Our target was a bacterial protein containing a DUF1579 domain, and the sequence we used may be just one domain of it.

The target: MNNDFDFLVGTWNVRNRRLVSRLTGSDEWEEFPGRSTCGRYFGGAANIDEIVFPTKGFSGLTVRVFDPATELWSLHWASSARGVLDPPVVGRFEGSRGEFHADEEHEGTPVRCRFVWLVHGPDSCHWEQALSADGGQTWETNWTMDFTRA

We started from this minibinder of 63 residues: RRSRRSFFIEAVYDPDTGTYYFYVYYGNGRLFRYAFRGEPTPATYLRYYRRVRRIALRILARQ

Here is the predicted structure of the unmutated complex.
Amino acid sequence: MNNDFDFLVGTWNVRNRRLVSRLTGSDEWEEFPGRSTCGRYFGGAANIDEIVFPTKGFSGLTVRVFDPATELWSLHWASSARGVLDPPVVGRFEGSRGEFHADEEHEGTPVRCRFVWLVHGPDSCHWEQALSADGGQTWETNWTMDFTRA
Amino acid sequence: RRSRRSFFIEAVYDPDTGTYYFYVYYGNGRLFRYAFRGEPTPATYLRYYRRVRRIALRILARQ
């Protein structure tokens, strides 16, 4: 539905947890704050957020666009450290849970990327990213965000 | 009419993750991203560029 991301509109304090090394079996995590601001466009069929990571010295921008023909969302990330809009993860919500995927390559190895959005209520939501190097049989979560409305 | 059998490659280094990212833009509108950890040296850039270009050429040959 084109209103699936309406919950995200506004300003959020974000608690980040991120795995230091991906696909190495490491359990070393870092935590850092974030501040997110999300705006709604196209009557809800698009949204754009910026998340600032003040202790890391960079920001991220996410552009999300709904395709009414497929009823799928495309979610595009850009880091201020790179200045390039990434290819999308693609998927949809089923109820309060959104699941999105892309095929990528990490260190010459094919991997599958997964985003999960969980809507807890009007003032609380969660995002996470995971990678699979075995075609989706097992997943390593490498970044989580817990959002609390500011 | 744009050629559907073309591509171009952009590379950027992300110091936050110590990673080179290679973006391949195909004439048919497809975009792929390749990630390689390493030092941002000309020799490393050229090695990864050649690898990514070889993959892109193989993808076009299969169409």
């Amino acid at each position: 539905m084109n209103n699936d991301f309406d919950f995200l509109v506004g300003t959020w304090n974000v608690r980040n947890r991120r795995l230091v090394s991906r696909l190495t079996g490491s359990d070393e995590w870092e935590e850092f704050p974030g501040r997110s601001t999300c705006g709604r466009y196209f009557g809800g069929a698009a949204n754009i957020d910026e998340i600032v990571f003040p202790t890391k010295g960079f920001s991220g921008l996410t552009v999300r666009v709904f395709d009414p023909a497929t009823e799928l969302w495309s979610l595009h990330w850009a880091s201020s450290a790179r200045g390039v809009l990434d290819p999308p993860v693609v998927g949809r919500f089923e109820g309060s849970r959104g699941e999105f995927h892309a095929d990528e390559e990490h260190e010459g190895t094919p991997v599958r990327c997964r985003f999960v959005w969980l809507v807890h209520g009007p003032d609380s939501c969660h995002w996470e990213q995971a990678l699979s190097a075995d075609g989706g049989q097992t997943w390593e979560t490498n970044w989580t965000m817990d959002f609390t409305r500011a | 009419r744009r050629s559907r059998r073309s591509f171009f490659i952009e590379a950027v280094y992300d110091p936050d993750t110590g990673t080179y990212y290679f973006y391949v833009y195909y004439g048919n509108g497809r975009l792929f991203r390749y990630a390689f950890r390493g030092e941002p040296t000309p020799a490393t850039y050229l090695r990864y560029y050649r690898r990514v270009r070889r993959i892109a050429l193989r993808i076009l040959a299969r169409q």

The site on the target was a mix of strands and loops. It took in R18 through R22, K56 and F58, a stretch from S79 to P87, and a strand running into a loop from D103 to G108. Every structure and outcome you will meet here was computed, and none was measured.

The starting binder had no reliable predicted placement on the target, and it served as our initial running best. The first design made two replacements, Y25W on the binder's second strand and A35V on its third. Following these, the complex was predicted to be about equally stable. W25 grazed the target's V84, while V35 lay against its H106 and made backbone hydrogen bonds with its E105 and E107. Those contacts brought no clear gain, and we kept the starting sequence.

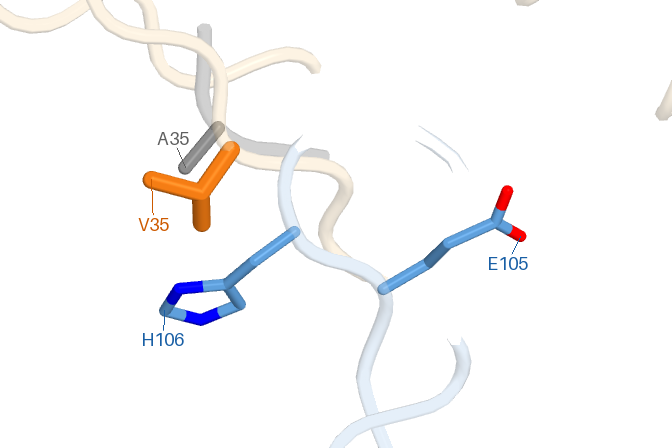
A35V near the target's E105 and H106, with the old side chain in gray, the new one in orange and target residues in blue. In every panel, a dashed line is a polar contact in that particular model; only those that persist from model to model count as bonds in the text.

Next came D16S, in the loop between the binder's first two strands, and the prediction was a regression from the running best. Serine removed a negative charge, but the binder had no dependable pose before or after, so there were no contacts to explain the drop.

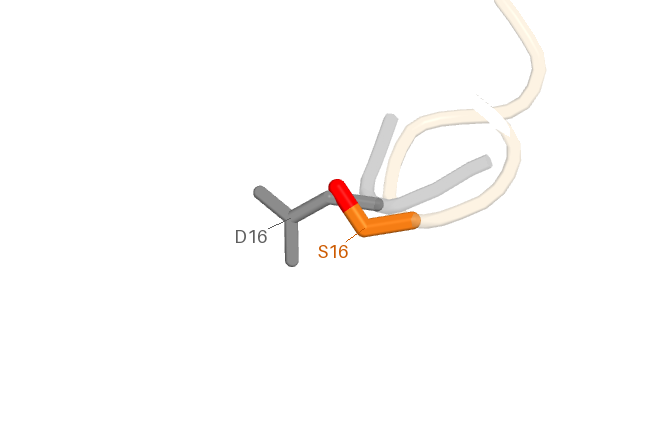
D16S, with the old binder laid onto the new pose and no target residue close enough to draw.

Relative to the running best, Y21Q on the second strand made the predicted interaction weaker. An aromatic ring gave way to a flexible amide. With the placement still uncertain, we could not tie the loss to any contact.

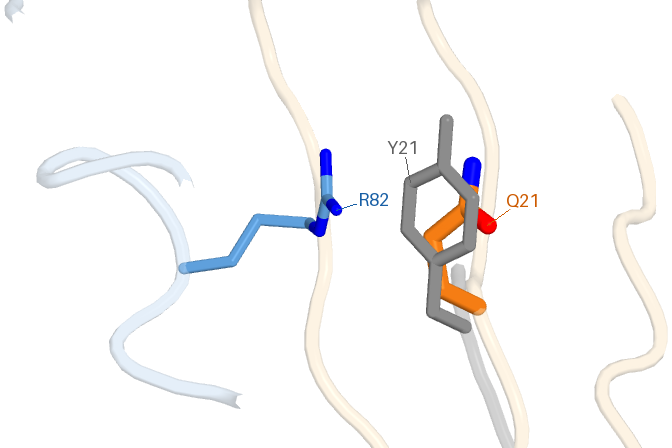
Y21Q beside the target's R82.

Following D16V, back in the loop, the modelled complex was less stable. Here the acid became a branched hydrocarbon, and again no trustworthy pose emerged to tell us why that mattered.

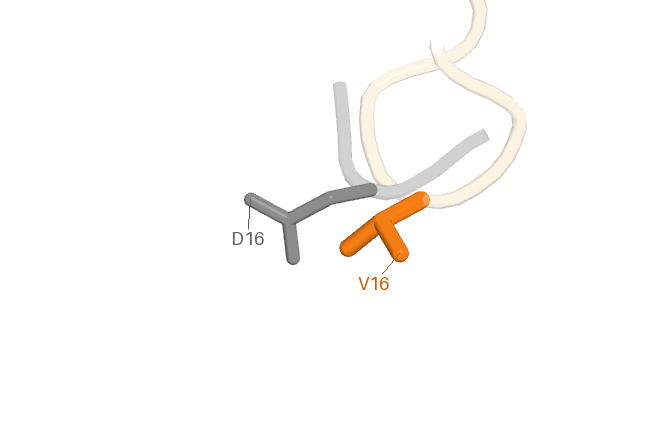
D16V, with the old binder laid onto the new pose and no target residue within drawing range.

The design with D16H also came out as a predicted step back. Histidine offered a polar ring in place of the charge, but the binder remained unsettled and the result unexplained.

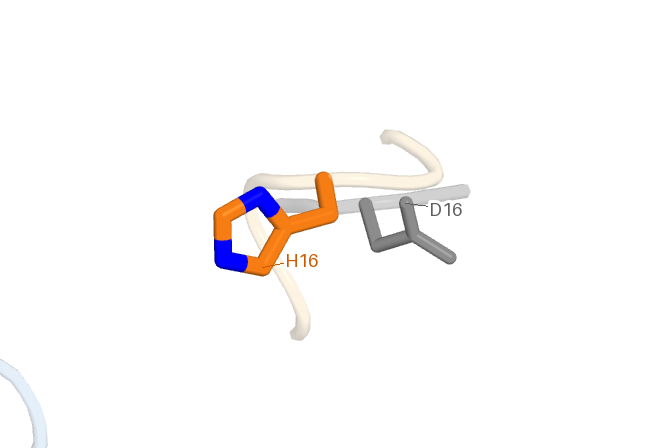
D16H, with the old binder laid onto the new pose and no target residue near enough to show.

Compared with the running best, D14Q on the first strand weakened the computed interaction. Glutamine is longer than aspartate and neutral, and neither version gave a pose we could interpret. The starting sequence still stood.

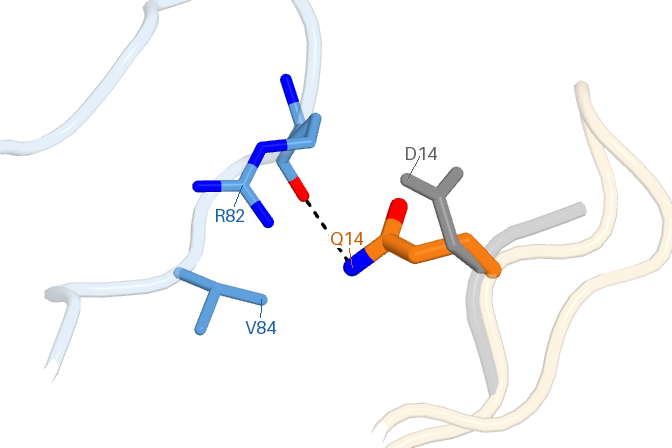
D14Q, with the old binder laid onto the new pose, near the target's R82 and V84.

Following T19Y on the second strand, the complex was predicted to be far more stable. The binder now took up a defined position, with Y19 resting on the target's H106. Tyrosine reaches farther than threonine and offers a flat face to a histidine ring, which plausibly helped to anchor the binder. This became the running best.

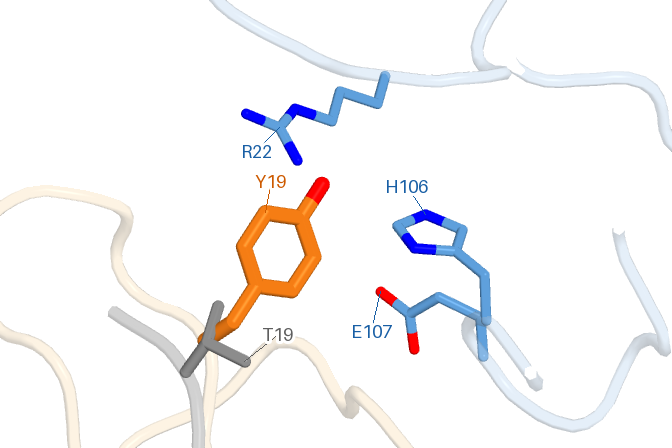
T19Y with the target's R22, H106 and E107.

On that background we had D14A, a large predicted regression. The binder's D14 had packed against the target's R82 and formed a salt bridge with it. Alanine could offer no charge, and the pose as a whole became unreliable. Since glutamine had also done poorly here, the likely lesson was that this position needed its acid.

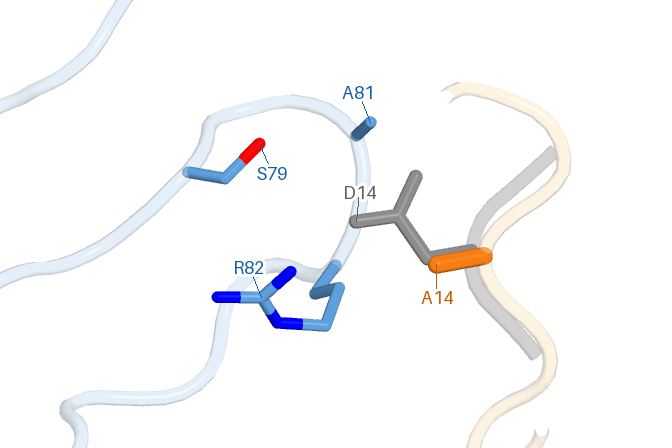
D14A with the target's S79, A81 and R82.

Relative to the running best, D16A made the predicted interaction much weaker. The binder's D16 had made a salt bridge with the target's R18 and leaned on its F58. With alanine there was no longer a clear placement. The binder at this stage seemed to depend on those contacts, though we could not separate charge from packing.

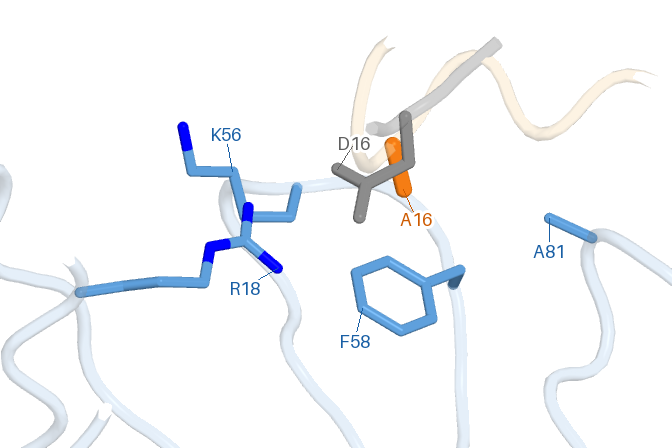
D16A with the target's R18, K56, F58 and A81.

Following V12M on the first strand together with R37Q on the third, the modelled complex was far less stable. V12 had sat against the target's R82, and R37 had used its backbone to hydrogen bond with the target's E107. Afterwards the pose was in doubt. Either replacement, or both, could have been responsible, and we kept neither.

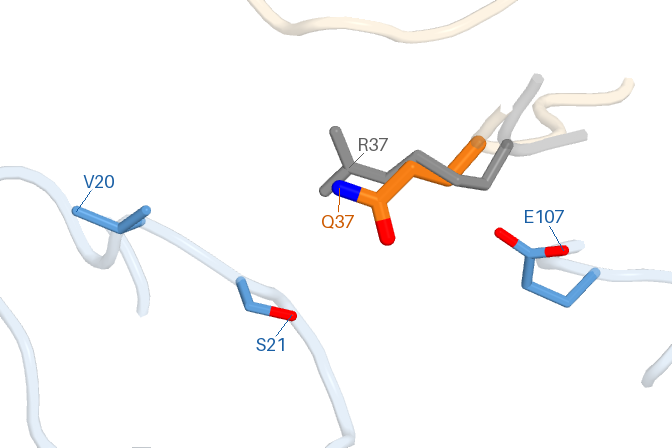
R37Q with the target's V20, S21 and E107.

The next design, T17D in the loop, was a predicted improvement on the running best. Threonine had made no lasting contact, whereas aspartate formed salt bridges with the target's R22 and R82. The binder's Y19 also came to pack on R22, while its F32 lost its packing on the target's E105. An acid placed between positive side chains was a reasonable explanation for the gain, and we carried T17D forward with T19Y.

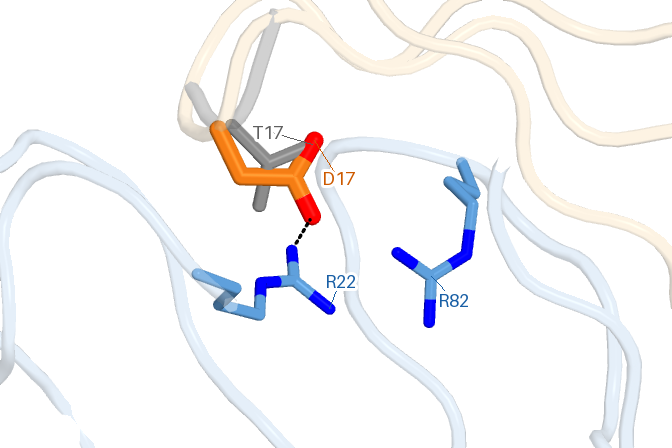
T17D with the target's R22 and R82.

Against this running best, F32T on the third strand made the expected interaction weaker. Phenylalanine had covered the target's D103 and E104, while threonine only brushed its P87. Even acidic residues have carbon atoms for a ring to lie on, and threonine was probably too small to cover them. F32 stayed.

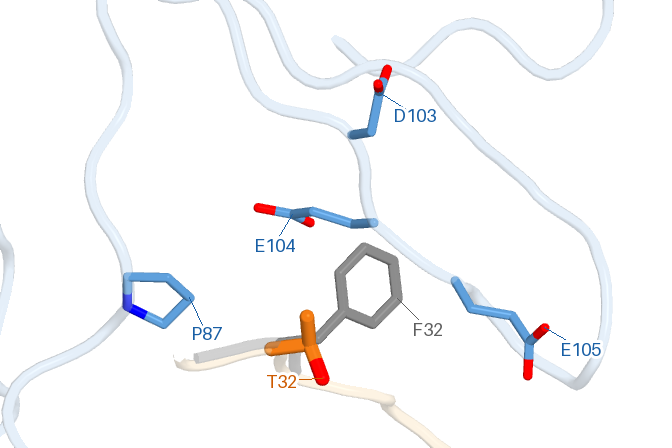
F32T with the target's P87, D103, E104 and E105.

Following R33K, one position along, the predicted complex was about as stable as before. Lysine kept arginine's salt bridges to the target's D86 and E104 and its packing on D86 and P87. It added packing on E104 and a backbone hydrogen bond with E105, and it avoided the like charge of the target's R22, though it remained near R82. Meanwhile the binder's D17 and Y21 lost their bonds to R82. The gains and losses apparently cancelled, and we retained arginine.

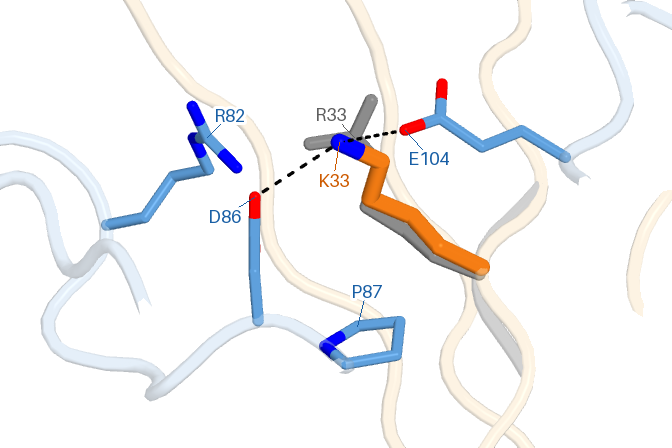
R33K with the target's R82, D86, P87 and E104.

With Y25K on the second strand, the prediction fell below the running best. Tyrosine had made only glancing contact with the target's V84, and lysine made no consistent contact at all. So small a difference hardly explained the result. The ring may have supported the binder's own fold, but that was a guess.

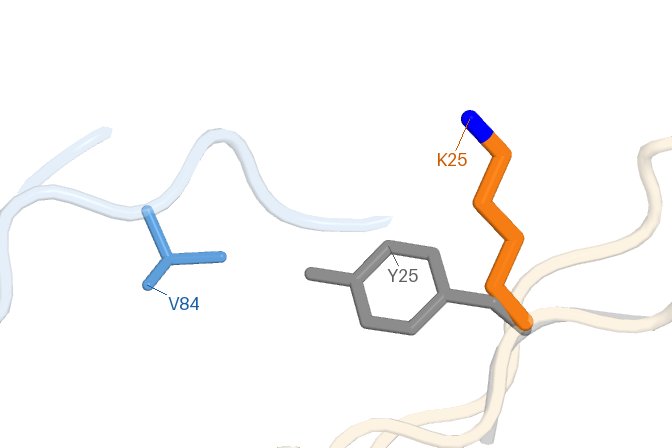
Y25K beside the target's V84.

Relative to the running best, E10R on the first strand combined with A35S on the third made the predicted interaction stronger. R10 packed on the target's V84, which glutamate had only skimmed. S35 preserved the backbone hydrogen bonds to the target's E105 and E107 and added a hydrogen bond to its H106, as a hydroxyl can and a methyl cannot.

Elsewhere, the binder's D16 gained a salt bridge with the target's K56, Y19 gained a hydrogen bond to the backbone of the target's R22, and F32 returned to the target's E105. The binder's D17 and Y21 gave up their bonds to the target's R82. We could not credit either replacement alone, and both entered the running best.

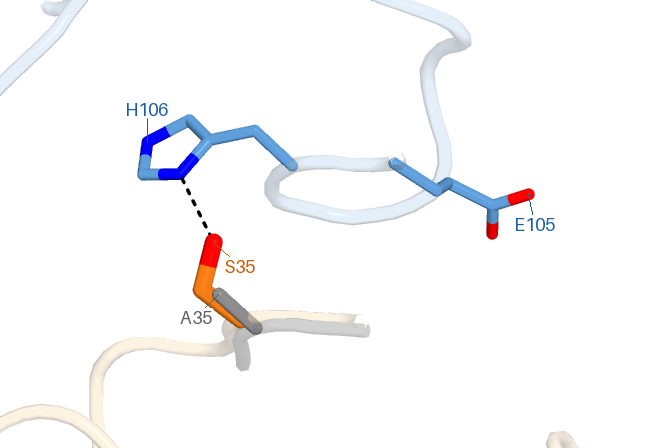
A35S with the target's E105 and H106.

Following D16V on this new background, the modelled complex was about equally stable. Valine forfeited the salt bridges to the target's R18 and K56, but kept the packing on its F58 and reached its A81. Next door, the binder's D17 regained its salt bridge with the target's R82, which may have compensated. Notice that this same replacement had hurt the starting sequence, so its effect depended on the rest of the binder. We left D16 in place.

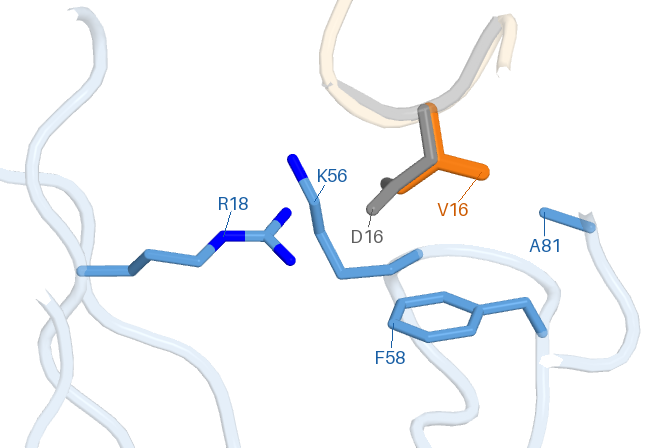
D16V with the target's R18, K56, F58 and A81.

Then came L31V on the third strand, with no real predicted change from the running best. Leucine and valine both packed on the target's P87, so the shorter hydrophobic side chain seemed sufficient. Leucine remained.

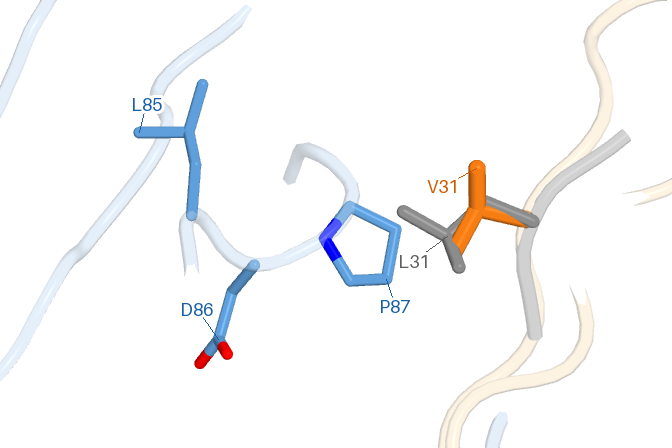
L31V with the target's L85, D86 and P87.

Relative to the running best, Y19W made the computed interaction neither stronger nor weaker. Tryptophan still packed on the target's R22 and H106, but lost tyrosine's hydrogen bond to the R22 backbone. The binder's R37 moved its hydrogen bond from the target's V20 backbone to that of R22, its D17 packed on R22, and its S35 added a backbone hydrogen bond to H106. The binder's D16 lost the target's K56, and its R33 drew away from R22. Either large aromatic appeared to serve, and we kept tyrosine.

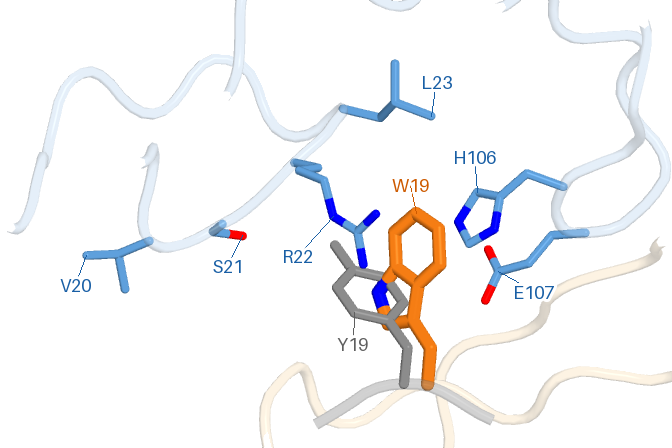
Y19W with the target's V20, S21, R22, L23, H106 and E107.

Following D16T, the predicted stability was again about the same. Threonine lost the salt bridges to the target's R18 and K56, but its backbone hydrogen bonded to R18 and it still packed on F58. As with valine, the charge looked dispensable in this more developed interface. The running best was unchanged.

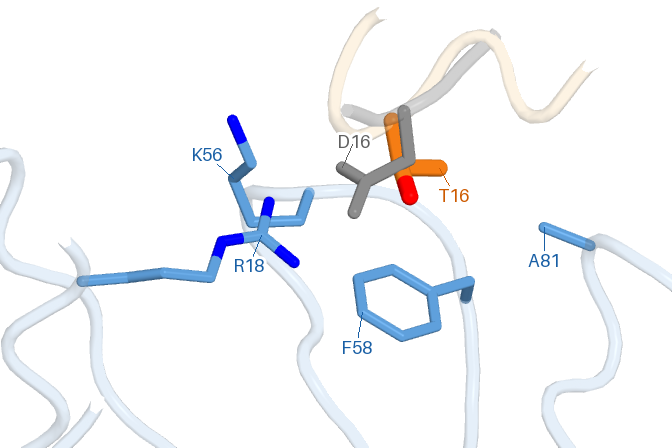
D16T with the target's R18, K56, F58 and A81.

The best design overall therefore carried E10R, T17D, T19Y and A35S. It was predicted to bind far better than the start, with a confidently modelled interface.

Its sequence was: RRSRRSFFIRAVYDPDDGYYYFYVYYGNGRLFRYSFRGEPTPATYLRYYRRVRRIALRILARQ

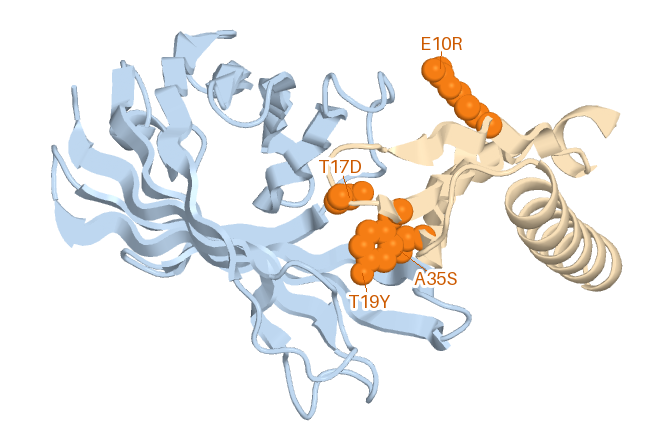
The whole final complex, with the target in pale blue, the binder in pale orange and the side chains that differ from the start as orange spheres.

So what did this target want from a binder? The predictions favored a large aromatic at binder position 19, against the target's H106 and R22, and acids at 14 and 17, facing its R82 and R22. Aspartate at 16 suited the target's R18, K56 and F58, although valine or threonine served once the other replacements were in. R10 on the target's V84 and S35 at its H106 were favored as a pair.

The binder's third strand paired its backbone with the target's E105 and E107. Along it, the predictions favored leucine or valine at 31 for the target's P87, phenylalanine at 32 over its D103 to E105, and a positive side chain at 33 for its D86 and E104. The binder's V12, Y21 and Y23 added contacts around the target's R82, and its Y34 and R51 met the target's E105, though none of these was varied alone in a settled pose.

The predictions argued against removing the acid at 14, shrinking 16 to alanine, trading the rings at 21, 25 and 32 for the polar side chains we tried, and making V12M and R37Q together.